A lone arginine stands out on this face of our target, a DUF6894 family protein from an unclassified Mesorhizobium. It is the only positive side chain in a site rich in acidic and hydrophobic residues.

Here is the target: MPSYHFHVDDGALVPDVEGTELPDLHTARTEAVRAMGTMLADLGGDLVGGGHTWMMHVTDAANVLLFSLTFSSIVPAGKVTFLPEDQVSVAPVPGDL

And here is our starting helical minibinder: MEKIRKELEEIFEENKDNEQPLLEARKELKKELIAEGGSDEELVVLMAIVMELFLFMRRMKNN

Computed backbone of the complex, before any changes:
């Protein structure tokens, strides 16, 4: 059964030396998403202060990069409105038109 | 997997400066999961918990 290594990089690399035996690349992709979701759920509060980028690099046993996942949290430097004014949920108030 | 997470968290709390106990625990728990017919999900969640605890260790060193 092929071995897949799920290296994590949050600004410094944490290598997955042990690896995990999974039947194929499709399974490795599915479980990589699950692993990232688990880590994000547990680390949630620490992802906000000033922006943060997480990467997961998945390799085979020969250290060949197969794919990467990226999560980014961005905190604006100042006040930024997101939706255009015409898409903000504002009902007309009778008499104010 | 809640029992496995608890065991790994206890090892982390006792060994905050040393990754080796977690690495050895991962190896043993992986063997047990495989022997019990553990799913691919369980094997990857085991990896995820260990990698998460390594990230916590690194954050403590940097703070």

Every structure and binding outcome here comes from prediction, not measurement. We compare each variant with the parent, meaning the best design so far, and swaps are always in the binder.

## Variant 1: R5W/D40H

We begin with R5, in the binder's first helix, which forms a salt bridge with target D42, and D40, in its third helix, which rests against target L22 and T27. R5W/D40H leaves us with a weaker predicted binder. No reliable pose emerges, so we cannot tell which new ring is responsible.

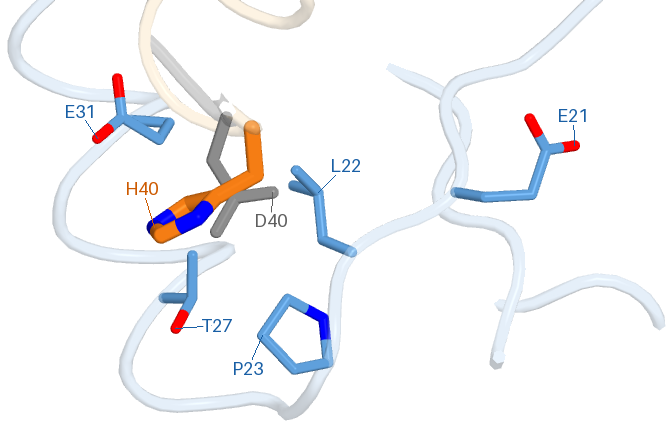
D40H on the parent's pose near target L22 and T27, with the old side chain gray, the new one orange and target residues blue. The close-ups each come from a single predicted structure, whose polar contacts are dashed; the text counts only contacts that most of the models share.

## Variant 2: R26P/R59M

R26, in the binder's second helix, pairs with target D16, lies against E18 and hydrogen-bonds to T20 and the G19 backbone. Binder R59 only grazes target D10, L43 and W54. This variant is predicted to bind less tightly than the parent. Its placement is uncertain, but proline cannot make arginine's contacts and may also distort the helix.

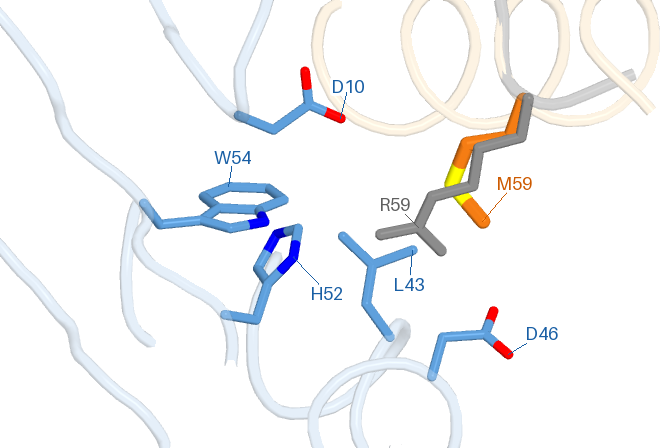
R59M on the parent's pose, near target D10, L43 and W54.

## Variant 3: M47V

Binder M47 sits against target F6. Following M47V, we expect the binder to hold the target far less tightly. There is no dependable pose to inspect, though a short, branched valine probably cannot reach the ring as methionine does.

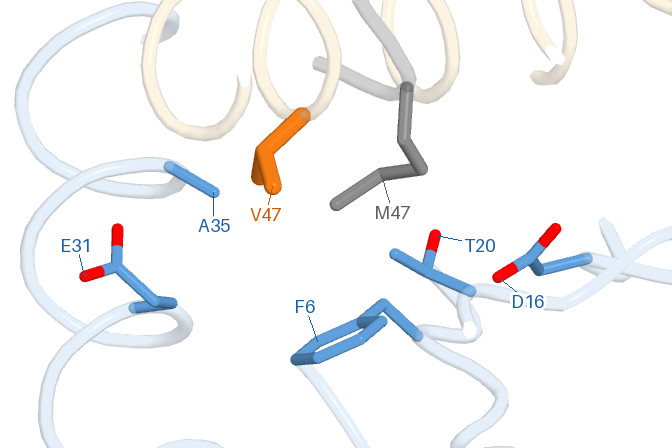
M47V on the parent's pose, near target F6.

## Variant 4: R5D/A48D

Binder R5 pairs with target D42, while binder A48 nestles among target A35, T38 and M39. R5D/A48D is predicted to lose a great deal of affinity, and finds no convincing fit. Either swap could hurt: one may put acid against acid, and the other may bury a charge in a largely nonpolar spot.

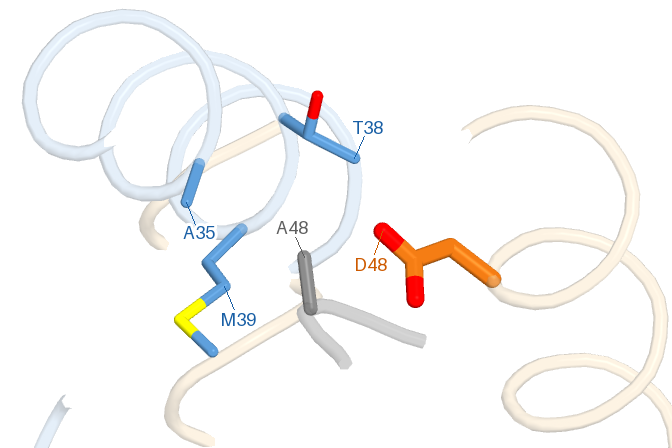
A48D on the parent's pose, near target A35, T38 and M39.

## Variant 5: K27N

Binder K27 just brushes target E18. With K27N, the binder ends up binding worse in the prediction, with no settled pose. So faint a contact hardly explains this, although losing positive charge near an acidic loop might matter.

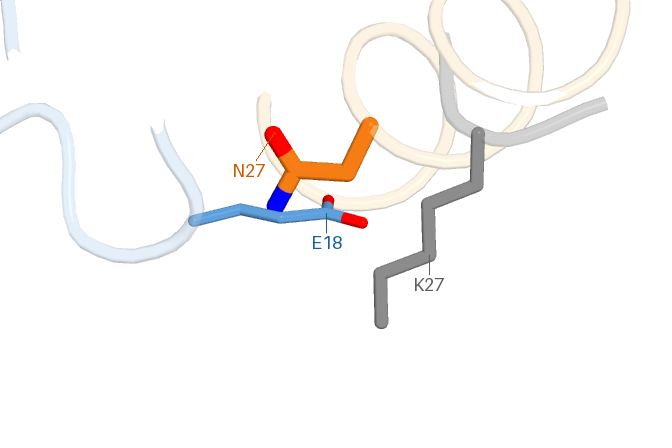
K27N beside target E18.

## Variant 6: V44Y/L55Y

Binder V44 touches target L22, E31 and A35, and binder L55 meets target V8, D10, V14 and W54. V44Y/L55Y leaves a much weaker predicted binder that cannot be placed reliably. Tyrosine may simply be too bulky at one or both positions.

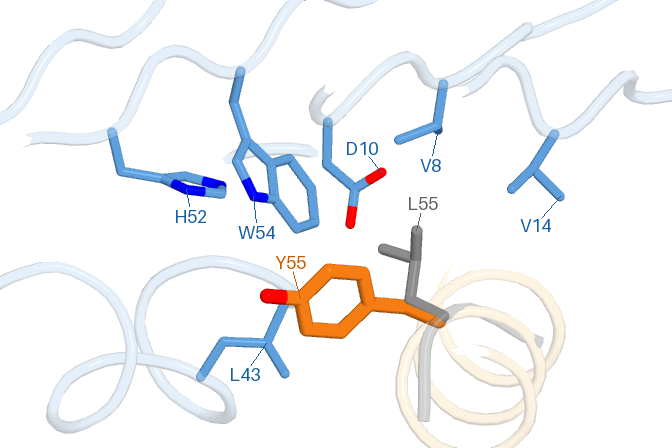
L55Y on the parent's pose, near target V8, V14 and W54.

## Variant 7: R26A/K30L

Binder R26 holds the target loop from D16 to T20. Binder K30 joins it, pairing with target E18 and E21 and hydrogen-bonding to the G19 backbone. This variant is modelled as binding far less tightly than the parent. No clear pose remains, plausibly because neither new side chain offers the loop a charge or a hydrogen bond.

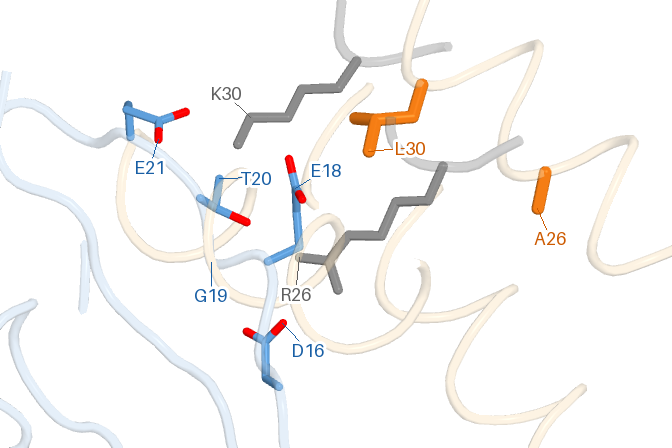
R26A/K30L on the parent's pose, near target D16, E18 and E21.

## Variant 8: R5V/R59Y

We return to binder R5, the partner of target D42, and binder R59, on the fringe of target D10, L43 and W54. Following R5V/R59Y, the binder is expected to bind less tightly. The pose is doubtful, but shedding positive charge may be unhelpful against so acidic a target. Our parent is still the starting design.

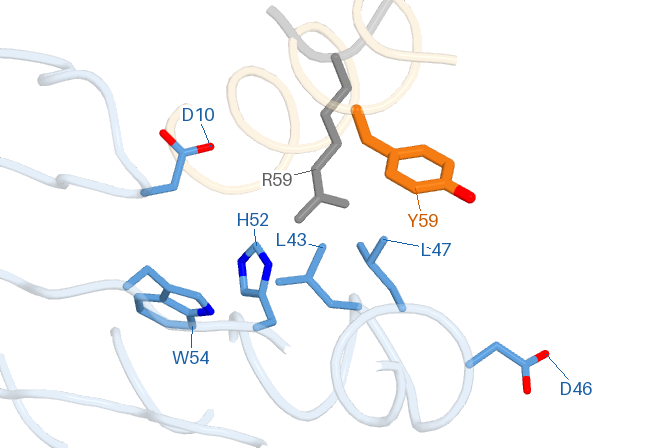
R59Y near target D10, L43 and W54.

## Variant 9: A48V/F56L

Binder A48 faces target A35, T38 and M39, and binder F56 leans on target L43. A48V/F56L is predicted to gain a great deal of affinity, and becomes the parent.

V48 keeps alanine's neighbours, while L56 makes no lasting contact in this model. Elsewhere, binder K30 settles against target E18 and binder E52 against target M39, while binder R5 loses its salt bridge, which therefore seems dispensable. Valine may fill the space along the target helix more snugly, but we cannot separate the two swaps.

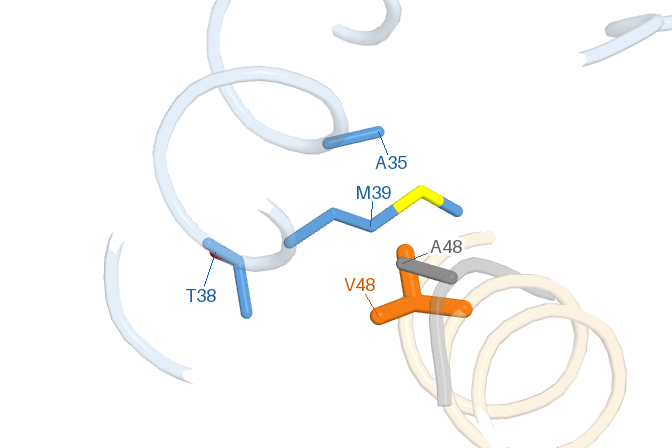
A48V among target A35, T38 and M39.

## Variant 10: L55I

In this parent, L55 touches target V8, D10 and V14. With L55I, the binder ends up with better predicted binding, so we carry the swap forward.

I55 meets target V14, L43 and W54, and binder M51 picks up target P15. Isoleucine is the same size as leucine but branches closer to the backbone, so the gain probably reflects a shape better suited to this hydrophobic patch.

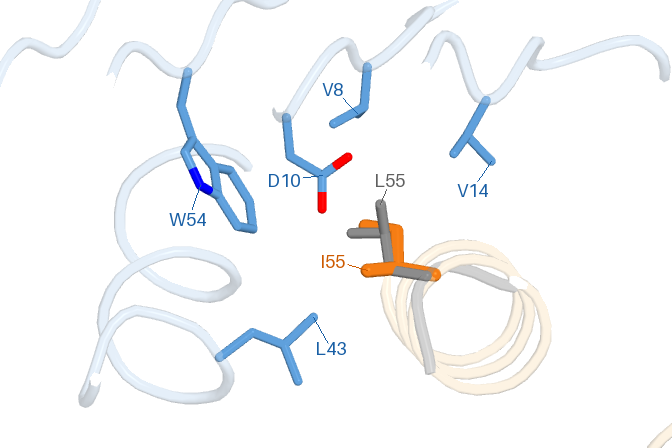
L55I among target V8, D10, V14, L43 and W54.

## Variant 11: V45D/F54I

Binder V45 has no regular partner on the target, and binder F54 rests on target V14. V45D/F54I leaves a stronger predicted binder, and both swaps enter the parent.

D45 forms a salt bridge with that lone target arginine, R34, while I54 stays on target V14. Binder E41 trades its own salt bridge with R34 for a backbone hydrogen bond, and binder M51 lets go of target P15 and D16. The new charge pair is an attractive explanation, though the smaller side chain at 54 could also contribute.

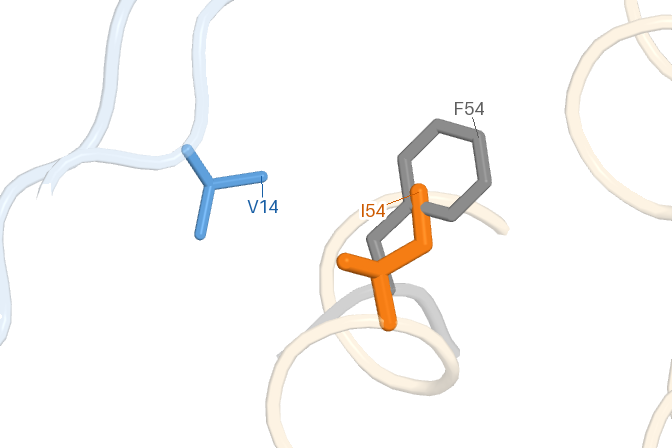
F54I beside target V14.

## Variant 12: D40W/V44H

Binder D40 now touches target L22, and binder V44 touches target L22 and E31. This variant is computed to bind far less tightly than the parent.

W40 spreads over target M1, L22, P23, T27 and E31. H44 meets target F6, E31 and A35, hydrogen-bonding to the E31 backbone. Binder E41, however, loses its hold on target R34. The larger rings may push this end of the helix out of position, so added contact need not mean a better fit.

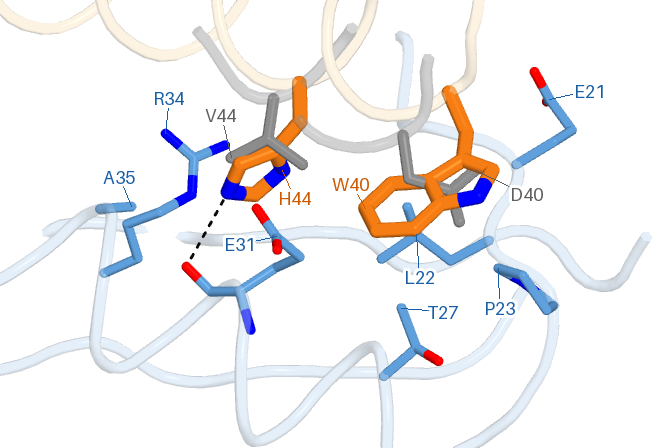
D40W/V44H near target L22, E31, R34 and A35.

## Variant 13: D40I

Now we change only binder D40, the neighbour of target L22. Following D40I, the binder is expected to bind about as tightly as the parent, which we keep. I40 reaches target L22, P23, T27 and E31, but binder V44 loses target L22, perhaps cancelling any benefit. This tolerance casts suspicion on H44 in the previous variant, without clearing tryptophan.

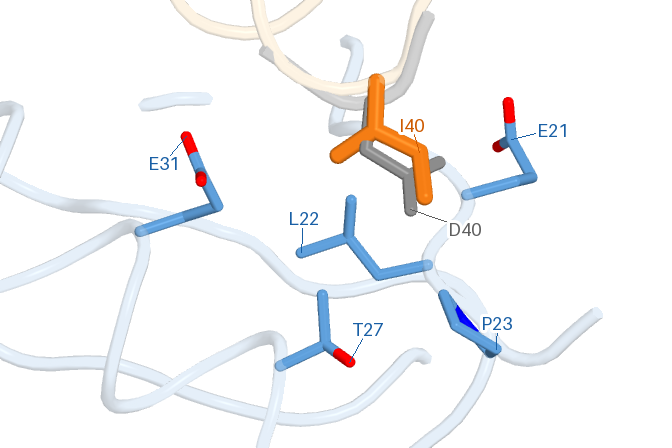
D40I near target L22, P23, T27 and E31.

## Variant 14: E41D/L43A

Binder E41 lies against target R34, with a backbone hydrogen bond, and near the like charge of target E31. Binder L43 skims target T20 and E21. E41D/L43A is predicted to roughly keep the parent's affinity, and is not carried forward.

D41 retains those interactions and adds a salt bridge to target R34, while A43 grazes target T20. Perhaps the bridge adds little because binder D45 already pairs with that arginine.

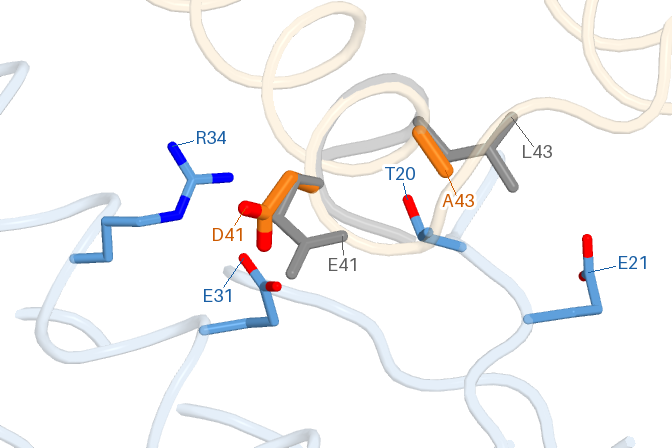
E41D/L43A near target T20, E21, E31 and R34.

## Variant 15: V44Q/I55K

Binder V44 sits against target L22 and E31, and binder I55 against target L43 and W54. With V44Q/I55K, the binder ends up with far worse predicted binding and no trustworthy pose. Both swaps put long polar side chains where compact hydrophobic ones sat, and burying either is probably costly.

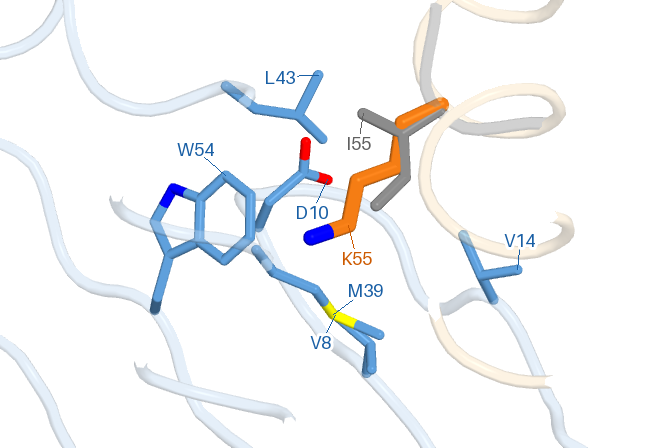
I55K on the parent's pose, near target V14, L43 and W54.

## Variant 16: D40P

Binder D40 touches target L22 from near the start of the third helix. D40P leaves an about equally good predicted binder, so the parent stays. P40 scarcely reaches target L22, while binder L43 settles onto target T20. Proline is often tolerated in a helix's first turn, which may explain the result.

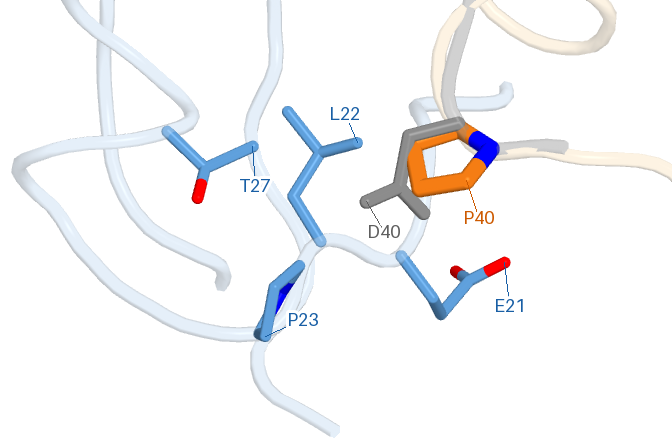
D40P near target E21, L22, P23 and T27.

## What this target wants

The best design is variant 11, which carries V45D/A48V/F54I/L55I/F56L and is predicted to bind far better than the start.

Here is its sequence: MEKIRKELEEIFEENKDNEQPLLEARKELKKELIAEGGSDEELVDLMVIVMELIILMRRMKNN

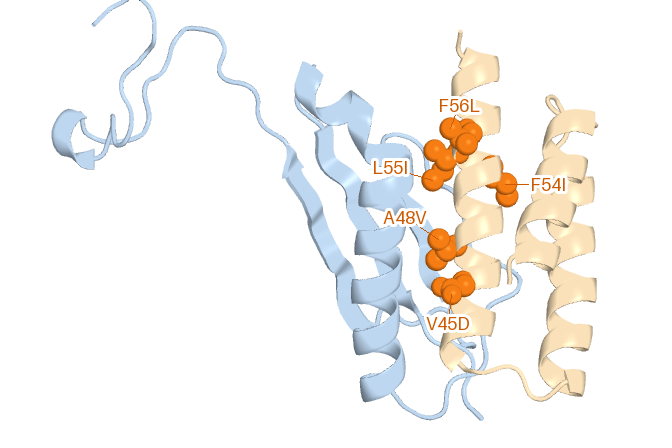
The final complex, with the target pale blue, the binder pale orange and side chains that differ from the start as orange spheres.

The predictions favor a closely fitted hydrophobic face on the binder's third helix. Long, flexible M47 reaches target F6, and M51 covers target V8, V14 and M39. Around them sit compact, branched binder side chains: V44 on target L22 and E31, V48 on target A35, T38 and M39, I54 on target V14, and I55 on target L43 and W54.

Around that face, they favor complementary charges, with binder R26 and K30 at the target's acidic loop and binder D45 at target R34. In the final model, binder R58 also hydrogen-bonds to the target L13 backbone, and binder R59 pairs with target D10.

Binder position 40 accepts isoleucine or proline without clear benefit. The predictions argue against shortening M47 to valine and, mostly from paired swaps, against stripping positive charge from the second helix, burying an acid at 48, or putting bulky or polar side chains at 44 and 55.